The starting design is a nanobody that sits against a minor capsid protein from Oscillospiraceae, spanning a loop and a neighbouring helix.

Target sequence: MTNLQYKNHTFQPNPRRISVSYVQNIAAHLLPAYGTLSQPLGPRCRVVRCEGEVFDTSNADTAAAKLRAIAALCDDSASGMLYLPTGQQFEAVVSRFSYTAQGDGRILSYAVEFTETERKGVQEE

Starting nanobody: QVQLQESGGGLVQPGGSLRLSCAASGTSLKSKAMGWYRQAPGKERELVASILGGGNTDYAESVEGRFTISRDNVKNTLYLQMNSLKPEDTAMYYCRDLLSDSWGQGTQVTVSS

Folding the sequences together gives this model.
């Protein structure tokens, strides 16, 4: 089993859900007598959204400490290598982080988003 | 693979000092969010000190001013300096990556009068 890793930070357990978005830039052209032509312009940077929970059976402060550790990844503006459980890897930054707390804070739900920093499009010379 | 080894525990009199060490292999502690936890007999584990990737530290109220967490990136080792020890500090102490769900064996600290 491969764990999600960003830089040297390994998520154990893995986020409950990892979603990877692939998007291509499209230019739409209205052509008289032909209708619409969609022109592919190349891929956008991928976006990875991770959702999970942090908890500890011992103390609510422990769950909050784990959450702060994940949130601190947003405070570093430097990009780093993101390794997906599928074996894919690419340079990314943390682009978004949010959480939801319930009750005494022993279980905290989080969402963290990574954005690929650069993706090469059509191969040129 | 990744291994964390706690050491430095022992028997000490009240008011004494100990320094716990957590040696890491298979990974770098640089920029990791790390913590020291303890579990006294019959009680739940609690986080006593943490250090984030940027160096920010945080402490449980019960140990603030007495315990200091630090990291030596050259030796790849996490430390917990424990001063002014009290009998209530008696517990098994563990170091851990805050993102991890696994626990090591820990090192025992006993403060007896």

Numbering is sequential along each chain, not by an antibody scheme. The binder's CDR1 hydrogen-bonds to N8 in the target loop, and its CDR2 forms a salt bridge with R68 on the target helix. CDR3 reaches both, pairing with the backbone of target Q12 and resting against A65, A69 and I70.

All structures and binding effects here are computed predictions, not experimental findings. Each variant is made from the running best and compared with it.

Q: What do the binder substitutions K32L and D101E do?

A: The variant is predicted to bind worse. Binder K32 hydrogen-bonds to target N8, while D101 pairs with the backbone of target Q12 and forms a salt bridge with target K66. Glutamate keeps the charge at a longer reach, but the variant has no reliable pose to show which change matters.

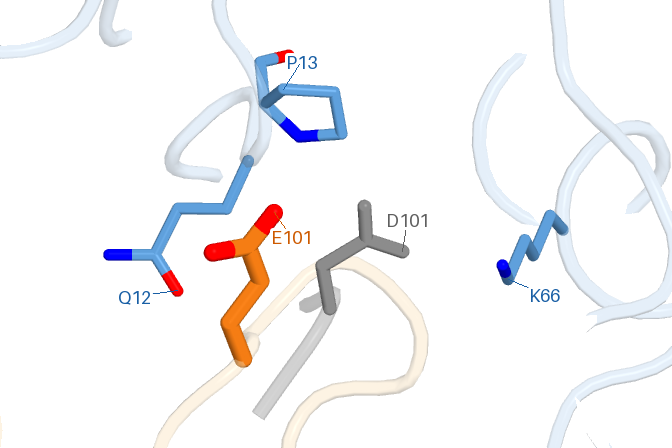
D101E near target Q12, P13 and K66, with the old side chain gray, the new one orange and target residues blue. In every panel, a dashed line is a polar contact in that particular model; the discussion ignores those that don't recur across predictions.

Q: What if D101E comes with S28Q?

A: Predicted affinity is lower. Binder S28 has a backbone hydrogen bond with target N8, and the new contacts are uncertain. Suspicion falls on the shared D101E, although it is never tested alone.

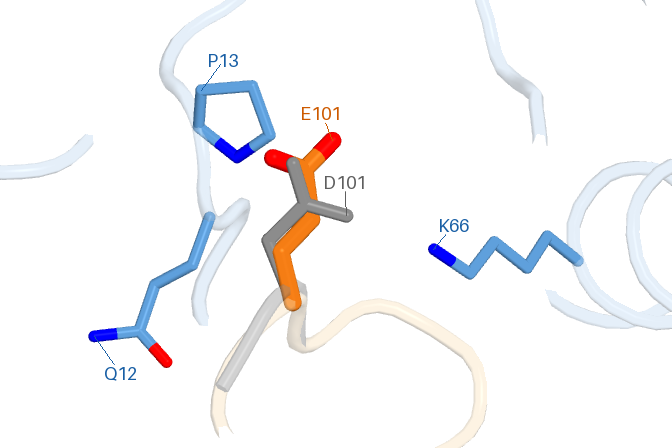
D101E laid onto the earlier pose, beside target Q12, P13 and K66.

Q: How do L98A and L99E fare in CDR3?

A: They are expected to hurt. Binder L98 lies against target A65 and A69, and L99 against target I70. The variant cannot be placed with confidence, but shrinking one leucine and charging the other plausibly removes hydrophobic packing.

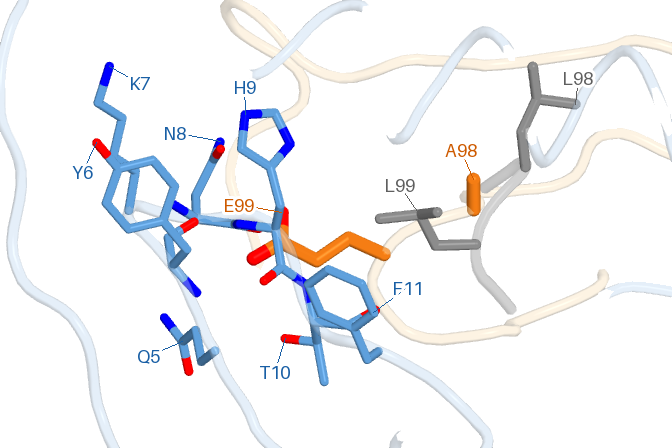
L98A and L99E on the earlier pose, near target N8, H9, T10 and F11.

Q: What about L99R with D101G?

A: This is expected to be a weaker binder. Its pose is unresolved. Arginine brings charge to the position that meets nonpolar target I70, and glycine removes the partner of target K66, so either could be responsible.

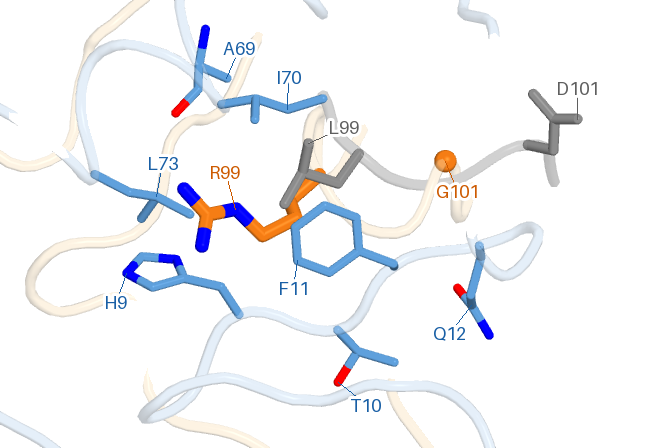
L99R and D101G on the earlier pose, with target F11, Q12 and I70.

Q: How does K32L combine with D101Q?

A: The modelled interface deteriorates. No dependable pose emerges. Glutamine can hydrogen-bond, but it lacks the negative charge that pairs binder D101 with target K66, which may account for part of the loss.

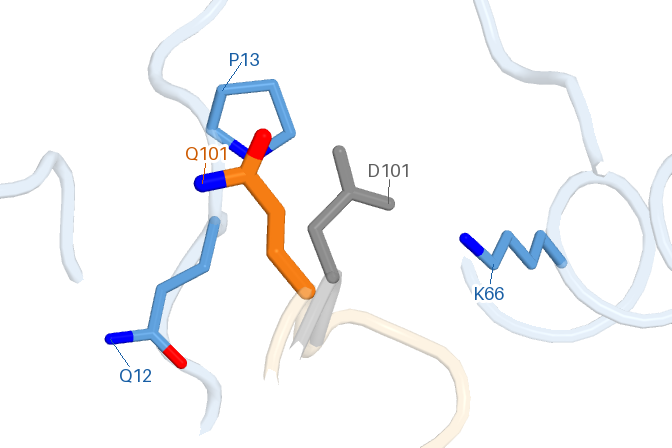
D101Q overlaid on the earlier pose, near target Q12, P13 and K66.

Q: What happens with L99T and S100N?

A: The variant is predicted to bind worse. Both original residues hydrogen-bond to target Q12, and their replacements cannot be located reliably. Threonine, shorter and more polar than leucine, may cover target I70 less well.

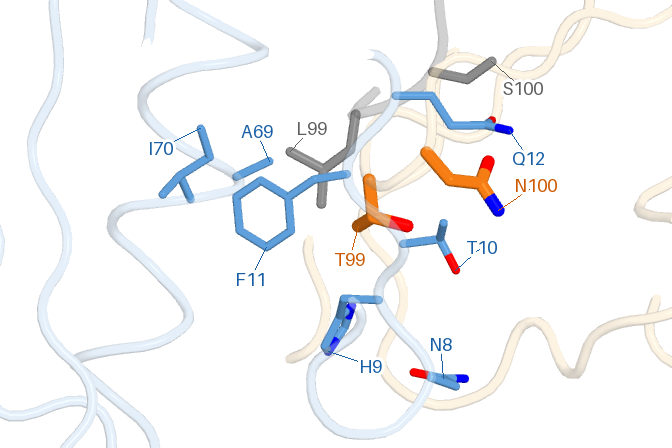
L99T and S100N on the earlier pose, beside target T10, Q12 and I70.

Q: What do S31N in CDR1 and L52F in CDR2 change?

A: Predicted affinity is higher, and both enter the running best. Binder position 31 only grazes target H9 before and after. Where L52 brushes the target helix, F52 packs against its R68 and A69. The broad ring is the likelier contributor, though the substitutions are not separated.

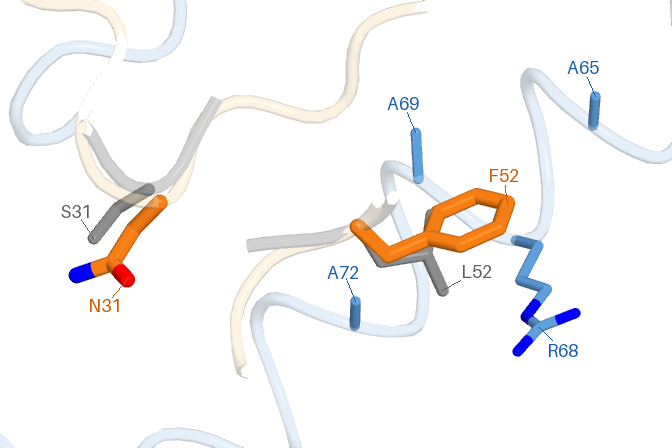
L52F and S31N, with target A65, R68, A69 and A72.

Q: What does K32L do alone?

A: Predicted binding is about the same, so the running best stays. Leucine gives up lysine's hydrogen bond to the backbone of target N8 and lies against both N8 and H9, while binder L98 loses contact with target A69. The gains and losses may cancel.

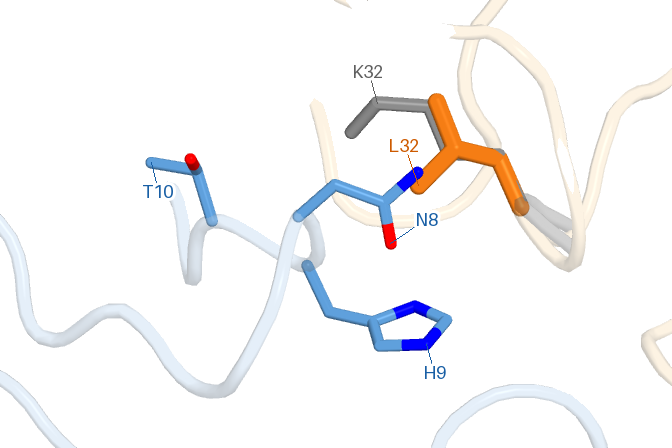
K32L beside target N8, H9 and T10.

Q: How about N56S with R96N?

A: The modelled interface deteriorates sharply. Binder N56 scarcely reaches target R68, and binder R96 sits near the like charge of target K66. Removing that repulsion might seem useful, yet the variant has no credible pose. The old contacts do not explain this.

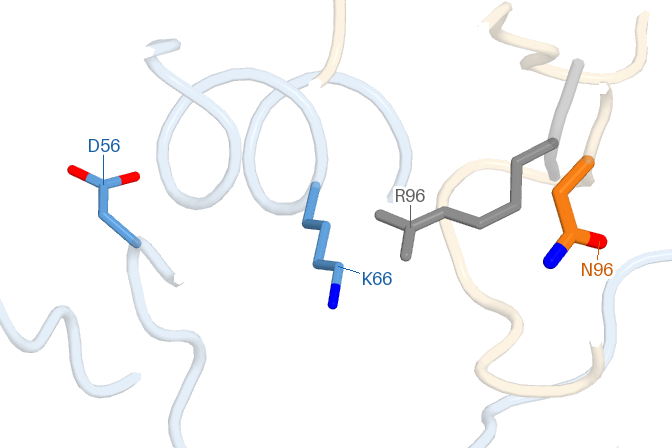
R96N with target D56 and K66.

Q: What is the effect of A33S in CDR1?

A: It is expected to help and is carried forward. Serine rests on target A69 as alanine does, adding a hydroxyl with little bulk, while binder F52 loses its contact with that residue. The gain belongs to this substitution, but the contacts give no clear reason.

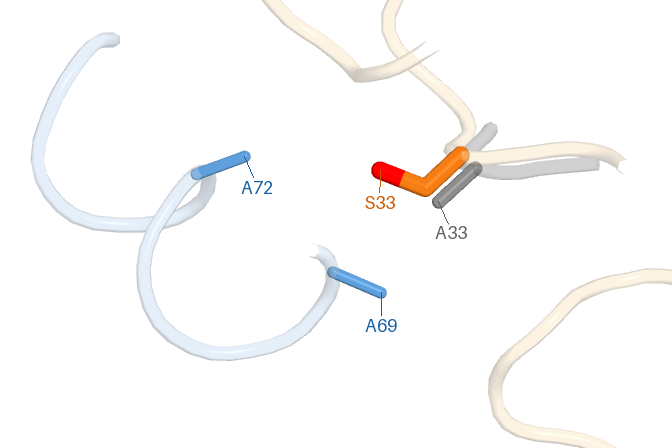
A33S next to target A69 and A72.

Q: What follows from T27I and D58F?

A: Predicted affinity is far lower. Binder T27 is marginal at target N8, whereas D58 forms a salt bridge with target R68. Phenylalanine cannot supply that charge, a likely cause, although the new arrangement is uncertain.

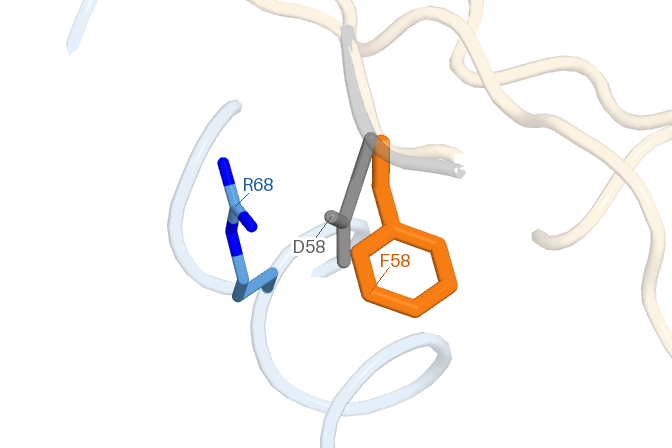
D58F laid onto the earlier pose, with target R68.

Q: How do L29F and L99W fare?

A: The variant is expected to be a much weaker binder. Tryptophan reaches target H9, Q12, V54, K66 and I70 but lacks leucine's backbone bond to Q12, and binder position 29 loses its faint touch on target N8. The pose shifts, adding framework contacts while binder S28 and K32 lose their hydrogen bonds to N8. The large ring may be displacing the binder, so touching more residues need not help.

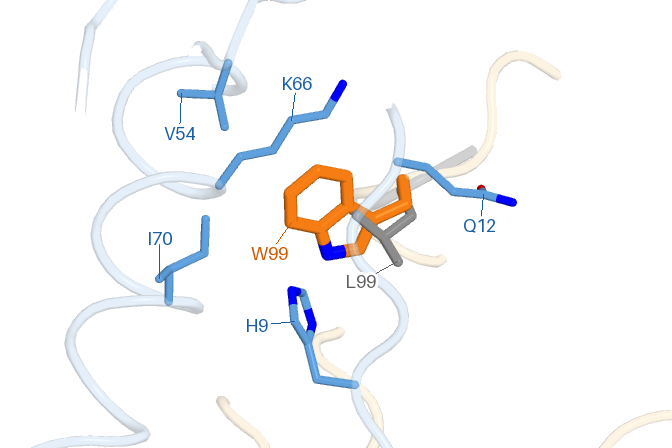
L99W with the old binder laid onto the new pose, among target H9, Q12, V54, K66 and I70.

Q: What about F52N with D97E?

A: They are expected to hurt badly. In the running best, F52 leans on target A65 and R68, while D97 makes no lasting target contact. Small, polar asparagine probably forfeits that packing, but with no trustworthy pose, an effect of D97E on CDR3 shape remains possible.

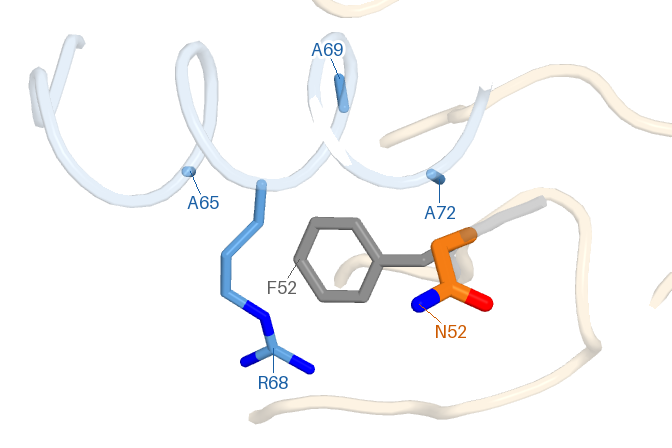
F52N on the earlier pose, facing target A65, R68, A69 and A72.

Q: What do D101P and S102N do to CDR3?

A: The variant is predicted to bind far worse. Proline still touches target Q12, but the backbone pairing disappears, as do the hydrogen bonds from binder L99 and S100 to Q12. Position 102 stays out of steady contact. Proline has no backbone NH and restricts the chain, which may disrupt this stretch more than new contacts, such as binder N31 with target D76, can offset.

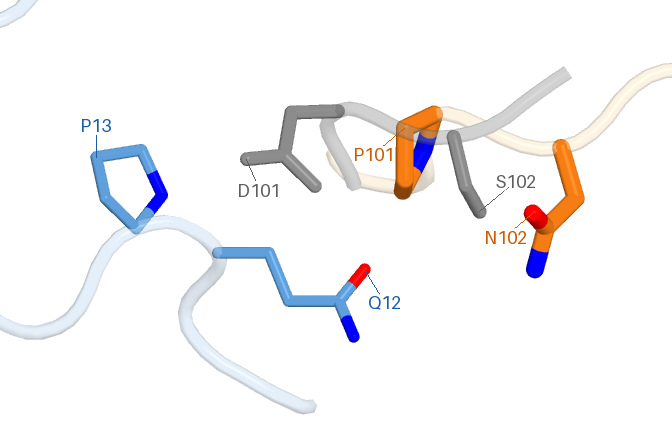
D101P and S102N near target Q12 and P13.

Q: What do S50L and N56R do to CDR2?

A: The modelled interface improves, and both join the running best. Unlike serine, L50 packs against target A65, while position 56 goes from skimming target R68 to no stable contact. Binder F52 regains target A69, and binder L99 trades A69 for target H9 and F11. Added packing may outweigh the hydrogen bonds to target Q12 that binder S100 and D101 lose.

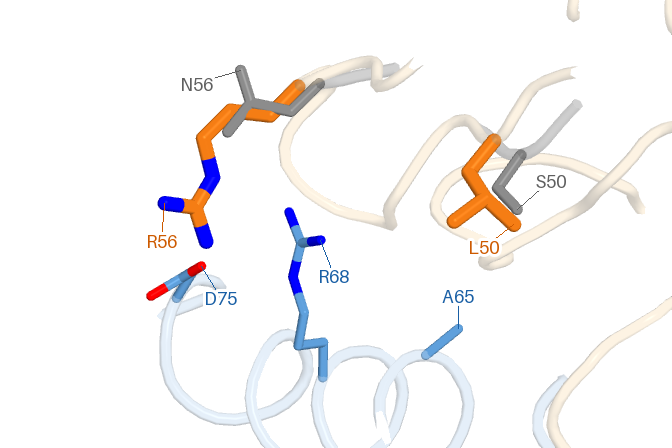
S50L and N56R with target A65, R68 and D75.

Q: What does D101L do alone?

A: Predicted affinity is much lower. Binder D101 forms a salt bridge with target K66, and with leucine there is no convincing pose. This single substitution shows that the predictions depend on position 101, plausibly through aspartate's charge or its influence on the loop.

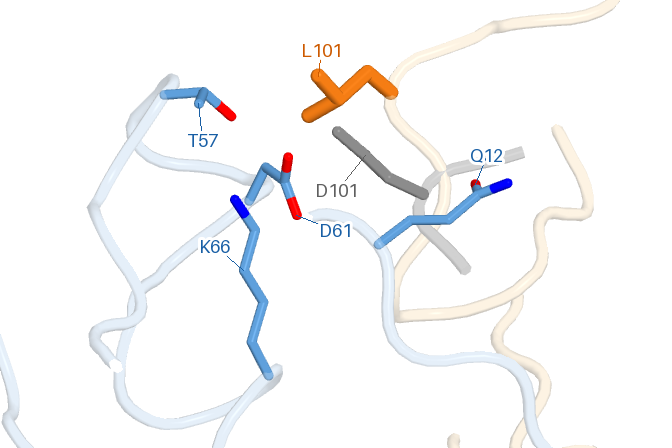
D101L among target Q12, T57, D61 and K66.

Q: What if F52L is paired with L98F?

A: This is expected to be a far weaker binder. Binder F52 covers target R68 and A69, and binder L98 covers target A65 and A69. The new contacts are unknown, but the swap may leave a gap at 52 and crowd the helix at 98.

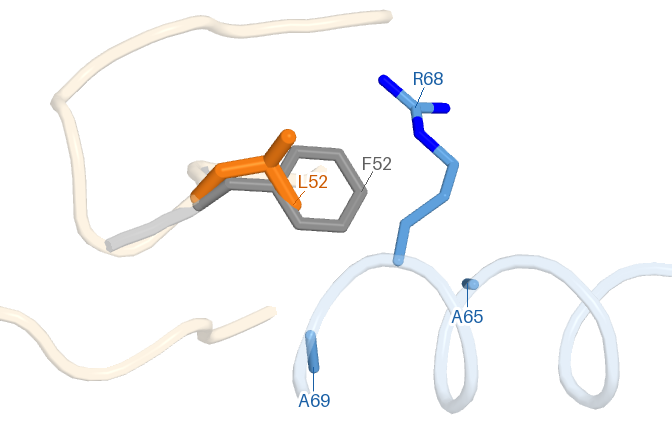
F52L on the earlier pose, beside target A65, R68 and A69.

Q: How does K32L fare alongside L29M?

A: The variant is predicted to bind better and becomes the running best. L32 again exchanges a hydrogen bond to target N8 for packing across N8 and H9, while M29, like leucine, only brushes N8. K32L alone is neutral in the earlier background, so the gain may reflect methionine, the pairing or the intervening substitutions.

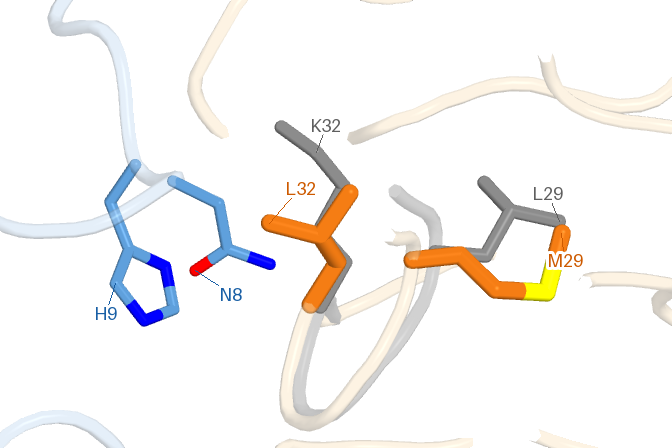
K32L and L29M beside target N8 and H9.

Q: What happens with M29F and F52L?

A: Predicted affinity is lower, and neither is kept. Binder position 29 remains at the fringe of target N8. L52 holds target R68 but not A69, and a salt bridge that binder R56 makes with target D75 in the running best disappears. Reduced coverage of the helix is a reasonable explanation, though M29F may contribute.

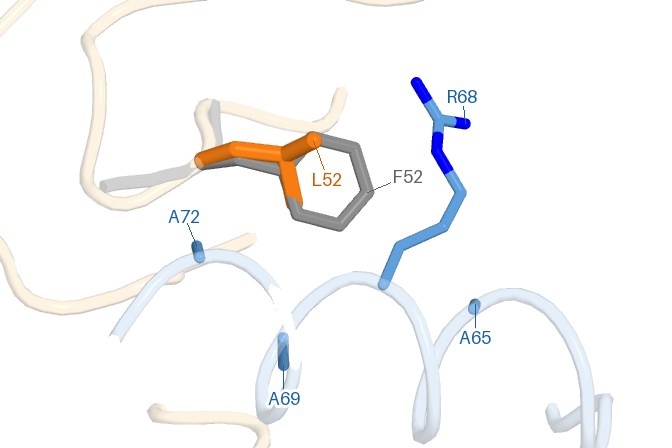
F52L with target A65, R68, A69 and A72.

The overall best design carries L29M, S31N, K32L, A33S, S50L, L52F and N56R. It is predicted to bind far better than the start, with a confidently modelled interface.

Final nanobody: QVQLQESGGGLVQPGGSLRLSCAASGTSMKNLSMGWYRQAPGKERELVALIFGGGRTDYAESVEGRFTISRDNVKNTLYLQMNSLKPEDTAMYYCRDLLSDSWGQGTQVTVSS

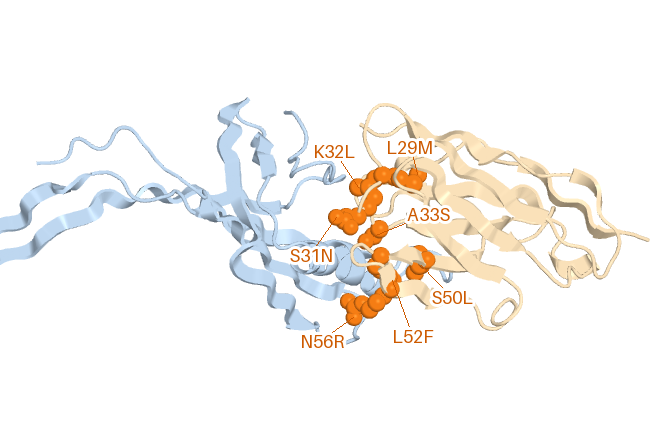
The whole final complex, with the target pale blue, the binder pale orange and side chains that differ from the start as orange spheres.

The predictions favor a binder that covers the target helix with nonpolar side chains while hydrogen-bonding to the adjacent loop. On the helix, that means aromatic F52 against target R68 and A69, L98 against target A65 and A69, and a small serine at 33. Binder L99 links the two surfaces, touching target H9, F11 and I70. Along the loop, binder S28 and K30 make backbone hydrogen bonds with target N8, L99 with target Q12, and S100 with target T10. Position 32 accepts lysine or leucine.

Around this core, the modelled interface uses complementary polar partners: binder D58 with target R68, R56 with target D75, R96 with target D61, and N31 with target D76. The predictions also favor keeping aspartate at 101, even though its salt bridge is not among the final contacts.

They disfavor leucine or proline at 101, charged, polar or very bulky residues at 99, resizing L98, shrinking F52, and removing the charge at 58 or 96. Except for D101L, these cautions come from paired substitutions, so the blame on any one position is an inference.